Student: The target is the archaeal large ribosomal subunit protein uL13.

Target sequence: MAVIDGTDLILGRMAAIVAKRALLGEKIDIINCENIIIAGDKKSVLEAYKIKAKRGCPLKGPFFQKMPDRFTRRAIRGMLPYKKEKGKNAFKRIMCYLGAPDEFKENKPESPEAAKITKGKILKYTTVGELCKNLK

Starting binder sequence: DDGEYDLMFGGPGDLSASDIAAIKNFFKVLDAYLAANADADDEEDDEDAWNSPDTLAWRKAFKAMFQIFDPDEEDQ

Predicted structure:
């Protein structure tokens, strides 16, 4: 079991790390999901997510989530072969939270260096929380 | 081109063209996997399903993408 602090982690890189560990059997809790980093200009990122929703199957419901924890968990699912038993079980091992719930207060959360924004040469970025505020 | 999701990983100023291509290929392989399994139920998933051709394609593409960010950090 691991607790990962999402603060300053690049969404896609963090999601890949979490997906790999969950497939290996590890239970992972992700906190501060609203502070996860999305690379790109805020307006460009927002437009990209709106275009993705239009190109998908809009009648089956939107891909966007207004809650950063659900948004983050959905992004991780998008990296798993969740139609297979191993992918489904991996997804069940992953939980996402807003802020830092009291049950994780005594844990020392991880901050995977490979996903940190300091590893990237990102000129512009937004957060999952900011993006979720602007999704309809 | 669903490349706007590729910016989730760092974008052009941070990633080479070959890195971006590996990320795009992973999502292409995943889309093919989901299409190939659209009619499949999970009720018959077994150990051999993890070694099926579509699952192996996904595993290979995922490893290639993951190695961009953590090429030798874990050596696994």
């Amino acid at each position: 079991m691991a607790v990962i602090d999402g603060t300053d982690l690049i969404l896609g890189r963090m999601a890949a790390i979490v997906a790999k560990r969950a497939l290996l059997g590890e239970k992972i809790d992700i906190i501060n999901c609203e502070n996860i980093i999305i690379a790109g200009d805020k307006k460009s990122v927002l437009e990209a997510y709106k275009i993705k929703a239009k190109r998908g199957c809009p009648l089956k419901g939107p891909f966007f989530q207004k809650m950063p924890d659900r948004f983050t968990r959905r992004a991780i699912r998008g990296m798993l072969p969740y139609k297979k038993e191993k992918g489904k079980n991996a997804f069940k091992r992953i939980m996402c939270y807003l802020g830092a719930p009291d049950e994780f207060k005594e844990n020392k959360p991880e901050s995977p260096e490979a996903a940190k924004i300091t590893k990237g040469k990102i000129l512009k970025y937004t957060t999952v929380g900011e993006l979720c505020k602007n999704l309809k | 081109d669903d490349g706007e999701y590729d910016l989730m990983f760092g974008g052009p100023g941070d990633l080479s063209a070959s890195d971006i291509a590996a990320i795009k290929n992973f999502f292409k392989v995943l889309d093919a996997y989901l299409a190939a399994n659209a009619d499949a139920d999970d009720e018959e998933d077994d150990e051999d399903a993890w070694n099926s051709p579509d699952t192996l394609a996904w595993r290979k593409a995922f490893k290639a993408m993951f190695q961009i960010f953590d090429p030798d950090e874990e050596d696994q």

Tutor: Every structure here is modeled, and every effect on binding is a prediction rather than a measurement.

Student: What does Phe66Val do to the binder in the first trial?

Tutor: It is predicted to stabilize the complex and is carried forward. Phe66, in the binder's third helix, lies against the target's Ala16, Ile17 and Lys20. Valine keeps Ala16 and Lys20 but gives up Ile17. Nearby, binder Phe62 trades target Ala16 for Leu23, and binder Met65 reaches Ala16. The smaller side chain may let this helix settle more comfortably.

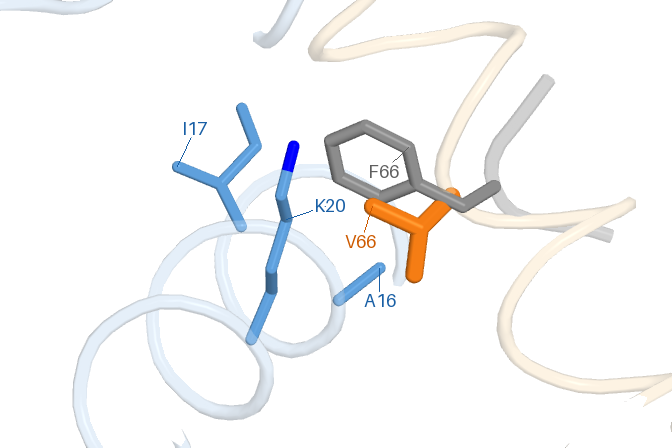
Phe66Val beside Ala16, Ile17 and Lys20, with the old side chain gray, the new one orange and the target's residues blue. These views use one predicted model apiece and draw its polar contacts as dashes; the text goes by what most predictions agree on, which may be fewer bonds.

Student: What about Met8Arg with Glu43Asp?

Tutor: The pair is computed to be strongly unfavorable. Binder Met8, in the first helix, touches target Leu11 and Gly12 and forms a backbone hydrogen bond with the latter, while the binder's loop residue Glu43 has no consistent partner. The variant cannot be placed reliably. Arginine may be repelled by the target's nearby Arg13, but neither substitution is tested alone.

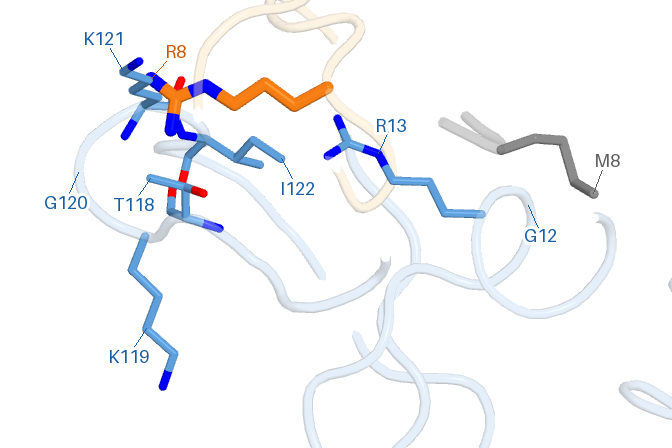
Met8Arg, overlaid on the earlier pose, with target residues including Gly12, Arg13 and Lys121.

Student: And Tyr33Phe?

Tutor: It is predicted to be harmless but no help, so tyrosine stays. Either ring, projecting from the second helix, rests against target Pro81 and Lys84, which suggests the hydroxyl is dispensable.

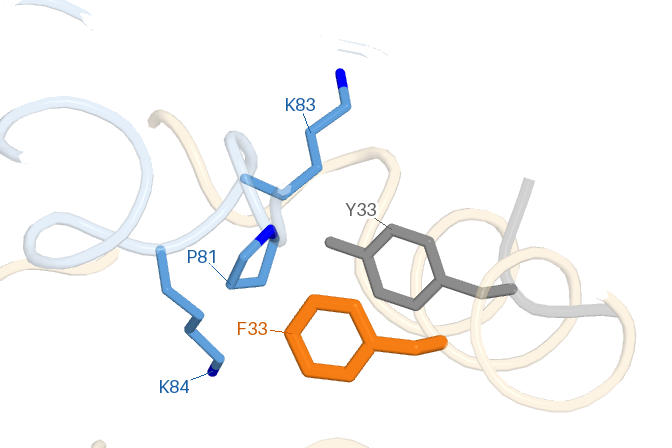
Tyr33Phe with the target's Pro81, Lys83 and Lys84.

Student: How does Phe9Thr fare?

Tutor: It is predicted to destabilize the complex severely. In the first helix, binder Phe9 fits against target Gly12, Arg13 and Met79, and its backbone hydrogen-bonds to Arg13. No dependable arrangement emerges with threonine. A short, polar side chain probably cannot replace the ring's broad packing surface.

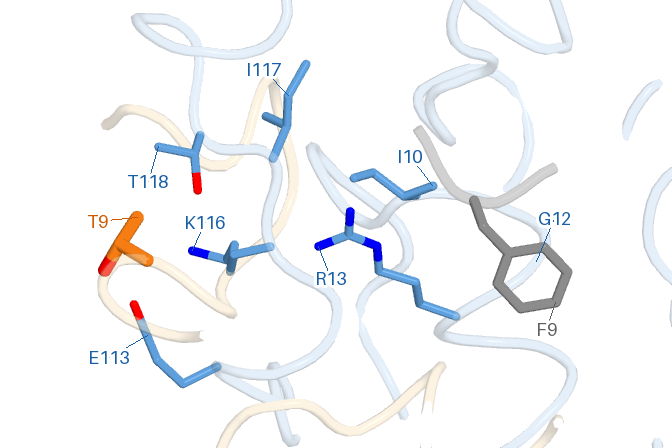
Phe9Thr, overlaid on the earlier pose, with target residues including Ile10, Gly12 and Arg13.

Student: What happens with Leu30Arg?

Tutor: It outperforms the best design so far in silico and is kept alongside Phe66Val. Leucine, in the second helix, only grazes target Gly78, whereas the longer arginine donates a hydrogen bond to that residue's backbone. A salt bridge also appears between binder Asp41 and target Lys83. Arginine's reach and polarity may suit this spot, though neither contact is established as the cause.

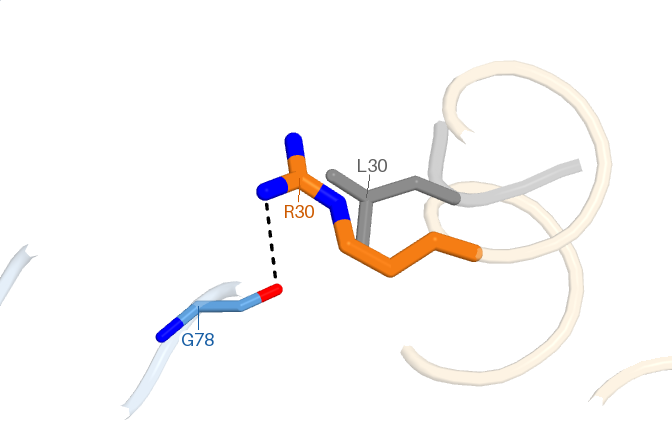
Leu30Arg with the target's Gly78.

Student: What does Gly10Trp do?

Tutor: It is computed to be neutral and is not adopted. The loop glycine hardly meets the target, while tryptophan spreads over target Gly12, Arg13, Ala16 and Met79. However, neighboring backbone hydrogen bonds change hands: target Ala39 passes from binder Leu7 to Met8, and target Gly12 from binder Met8 to Phe9. The rearrangement may offset the added packing.

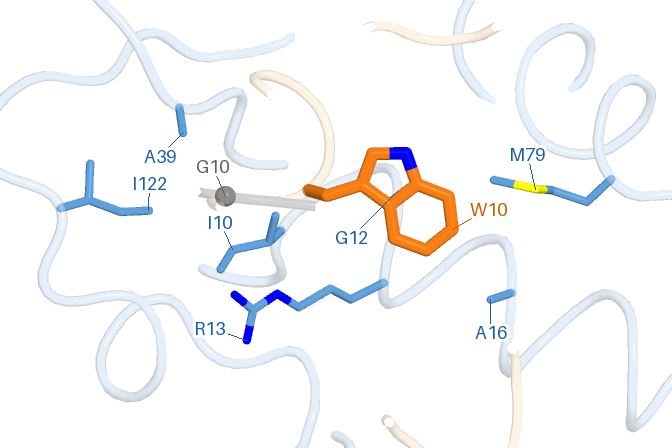
Gly10Trp with target residues including Gly12, Arg13, Ala16 and Met79.

Student: And Phe26Leu together with Tyr33Ser?

Tutor: In silico, they roughly match the best design so far, which stays. Both shrink side chains in the second helix: leucine nearly loses touch with target Met79, and serine lets go of target Pro81 and Lys84. Binder Arg30 also loses its hydrogen bond. Binder Trp50 picks up target Leu23 and Lys84, perhaps compensating.

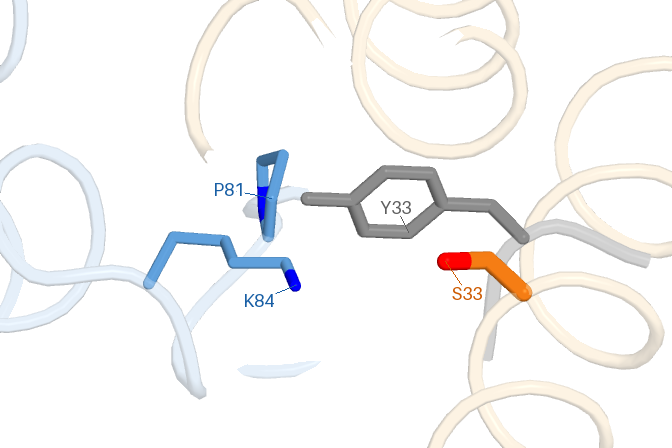
Tyr33Ser with the target's Pro81 and Lys84.

Student: What comes of Met8Ser with Asp70Glu?

Tutor: Predicted stability is about unchanged, and neither is kept. Serine loses methionine's packing against target Leu11 and Gly12 but preserves the backbone hydrogen bond to Gly12. Glutamate at binder loop position 70 retains the salt bridge to target Lys20 and adds contact with Ile17. In this pairing, at least, position 8 does not need a large hydrophobic side chain.

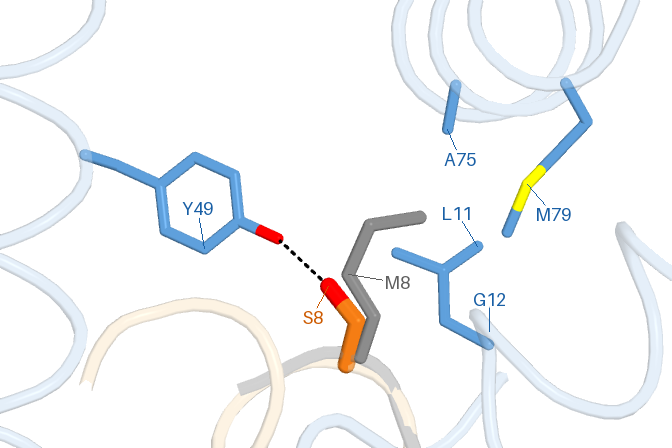
Met8Ser with the target's Leu11, Gly12, Tyr49, Ala75 and Met79.

Student: How about Phe69Glu?

Tutor: That substitution is predicted to be harmful. The ring, in the third helix, lies against target Arg13 and Ile17, while glutamate finds no lasting partner. Binder Met65 also loses target Ala16. An acid near arginine might look attractive, but no salt bridge forms. Arginine also offers a flat group and a hydrocarbon stem, which seem to suit a ring here.

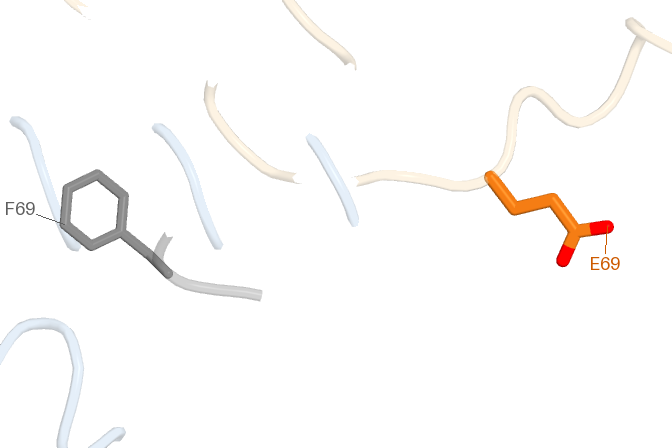
Phe69Glu, with the old binder overlaid on the new pose and no target residue close enough to draw.

Student: What do Asp6Leu and Asn37Glu do together?

Tutor: They are computed to make little difference and are left behind. Binder position 6, in the first helix, only brushes target Ala39 either way. In the second helix, glutamate replaces asparagine's hydrogen bond to target Lys84 with a salt bridge, but the bridge from binder Asp41 to target Lys83 disappears, possibly an even trade.

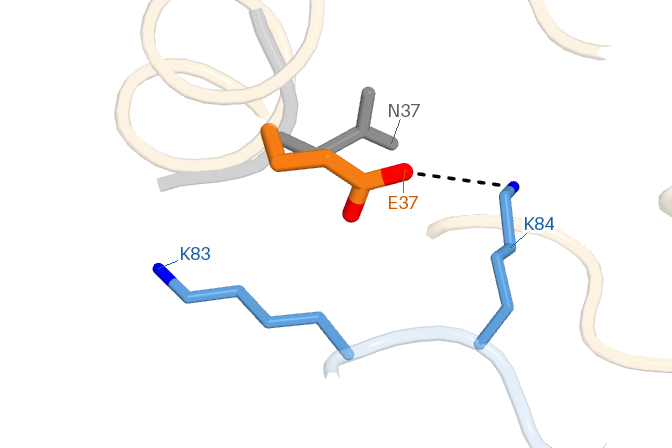
Asn37Glu with the target's Lys83 and Lys84.

Student: And Met8Trp with Trp58Glu?

Tutor: This variant underperforms in silico. The new tryptophan touches target Leu11, Ala75 and Met79 and hydrogen-bonds to Tyr49. In the third helix, however, glutamate gives up the old tryptophan's packing against target Leu23, Leu80 and Pro81, and the binder shifts. Uncovering that hydrophobic patch is a plausible cost, though the effects of the substitutions cannot be separated.

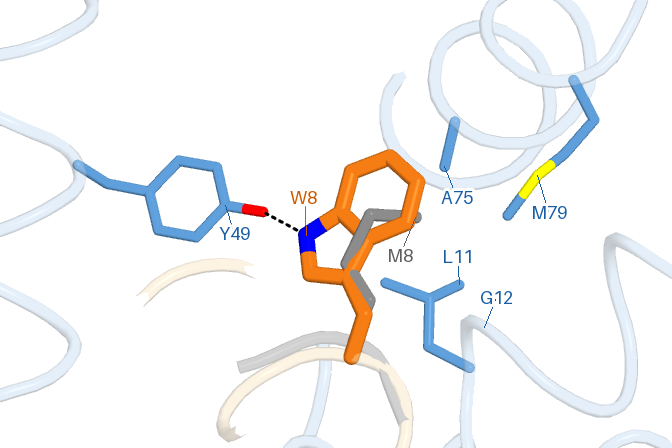
Met8Trp with the target's Leu11, Gly12, Tyr49, Ala75 and Met79.

Student: What is the effect of Pro71Phe?

Tutor: It is predicted to be harmless, with no gain to carry forward. Neither residue at this loop position stays in contact with the target, so the ring apparently has nothing to lean on.

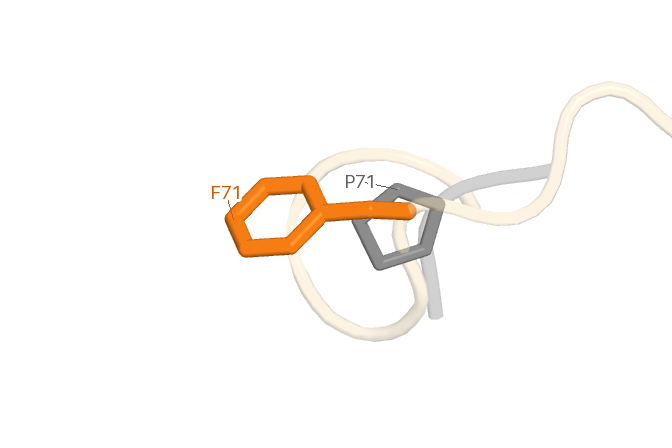
Pro71Phe, with no target residue close enough to draw.

Student: How do Leu15Lys and Phe69Asp fare?

Tutor: Together they are predicted to destabilize the complex. The binder's loop residue Leu15 rests against target Arg13, and lysine puts a like charge beside that arginine. Aspartate at 69 touches target Ala114 instead of Arg13 and Ile17. Repulsion and lost packing could both contribute, and the latter agrees with the Phe69Glu trial.

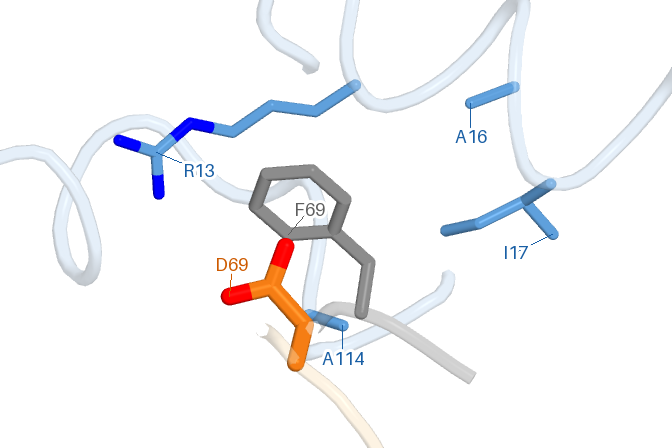
Phe69Asp with the target's Arg13, Ala16, Ile17 and Ala114.

Student: What about Ala40Glu?

Tutor: It comes out level in silico, so alanine remains. Alanine, in the second helix, scarcely reaches target Lys83. Glutamate forms a salt bridge with target Lys84, while binder Asp41 loses its bridge to Lys83. Again, one charge pair seems to replace another.

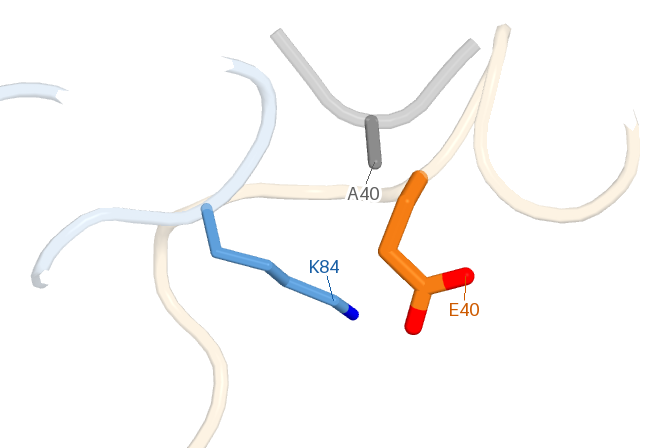
Ala40Glu with the target's Lys84, the old binder overlaid on the new pose.

Student: And Asp45Glu?

Tutor: The computed effect is neutral, and it is not retained. The loop aspartate has no regular partner, whereas the longer glutamate reaches target Lys84 and Glu85 and hydrogen-bonds to the backbone of Glu85. The contacts do not explain why this brings no benefit.

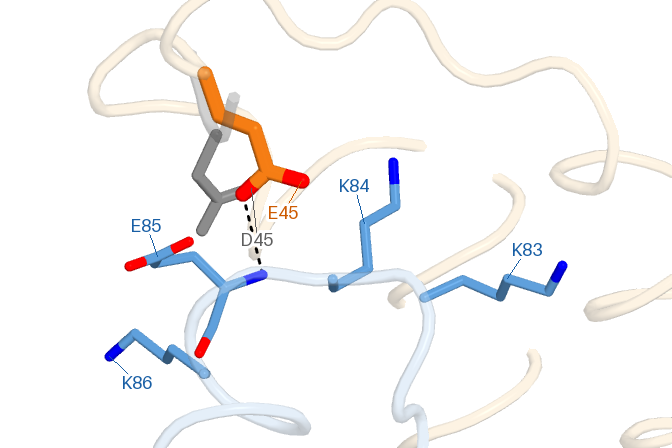
Asp45Glu with the target's Lys83, Lys84, Glu85 and Lys86.

Student: What happens with Gly13Trp and Ala38Gln?

Tutor: They are predicted to be neither helpful nor harmful, and are set aside. The loop glycine skims target Lys121. Tryptophan meets target Ile122, but binder Asp14 loses its packing against both, so contact seems merely redistributed. Position 38, in the second helix, remains at the fringe of target Lys83.

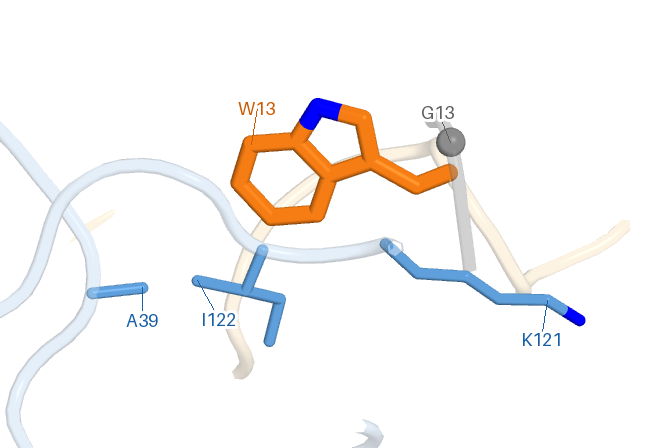
Gly13Trp with the target's Ala39, Lys121 and Ile122.

Student: How about Leu7Phe with Ala40Asp?

Tutor: The pair performs about like the best design so far in silico and does not replace it. In the first helix, leucine touches target Val45 and Tyr49. Phenylalanine keeps Val45 and exchanges Tyr49 for Ala39, Gly40, Ser44 and Ala48. Aspartate adds a salt bridge to target Lys84. These extra contacts bring no evident gain, for reasons that remain unclear.

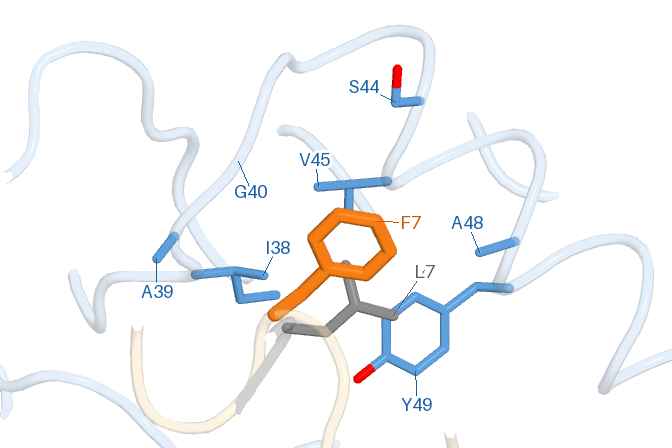
Leu7Phe with target residues including Ala39, Val45, Ala48 and Tyr49.

Student: What do Asp6Lys and Glu73Tyr do?

Tutor: They are computed to be favorable, and both are kept. Lysine, like aspartate, only brushes target Ala39. The loop glutamate has no steady partner, but tyrosine lies against target Lys20, whose long stem can support a ring. Binder Met65 gains target Met79 and binder Gln76 gains target Leu24, although the hydrogen bonds from binder Leu7 and Arg30 are lost. The added packing may explain the result, but neither substitution can be credited alone.

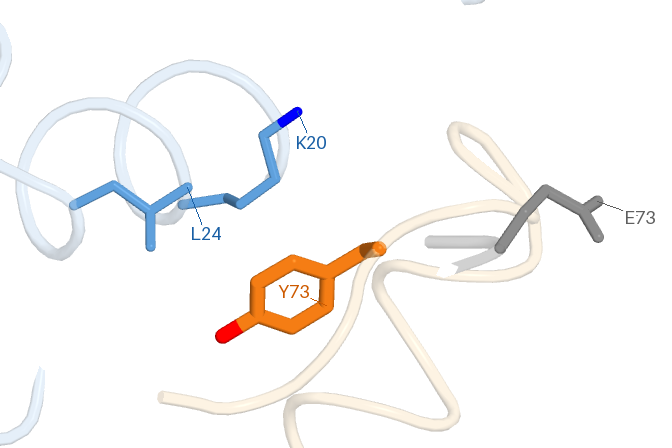
Glu73Tyr with the target's Lys20 and Leu24, the old binder overlaid on the new pose.

Student: Which design is best overall?

Tutor: The one combining Asp6Lys, Leu30Arg, Phe66Val and Glu73Tyr. It far outperforms the starting binder in silico, and its interface is predicted with confidence.

Final binder sequence: DDGEYKLMFGGPGDLSASDIAAIKNFFKVRDAYLAANADADDEEDDEDAWNSPDTLAWRKAFKAMVQIFDPDYEDQ

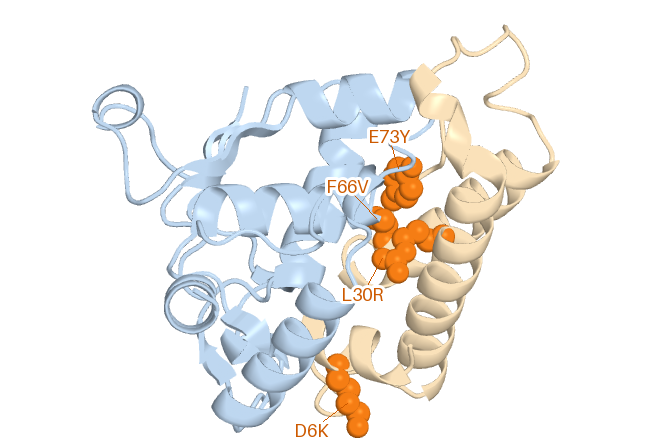
The whole final complex, with the target pale blue, the binder pale orange and side chains that differ from the start as orange spheres.

Student: So what does this target want from a binder?

Tutor: The predictions favor nonpolar packing around the target's Arg13, most clearly from the binder's aromatic Phe9 and Phe69, with binder Asp14 supplying a salt bridge. Along the third helix, they favor valine over phenylalanine at 66, while binder Trp58 and Phe62 cover the patch around target Leu23. They also favor arginine over leucine at 30, although its hydrogen bond does not persist, and binder Tyr73 in combination with Lys6.

Binder position 8 holds target Gly12 through its backbone and accepts serine in the pairing tried. Positions 26 and 33 also appear tolerant. Extra acids facing target Lys84 bring no predicted gain, nor do large rings at binder loop positions 10, 13 and 71, so added contact alone is a poor guide.

The predictions argue most directly against threonine at 9 and an acid at 69. With less certainty, because these come from paired substitutions, they also discourage arginine at 8, lysine at 15 and glutamate at 58, each of which puts a charge where a hydrophobic side chain meets the target.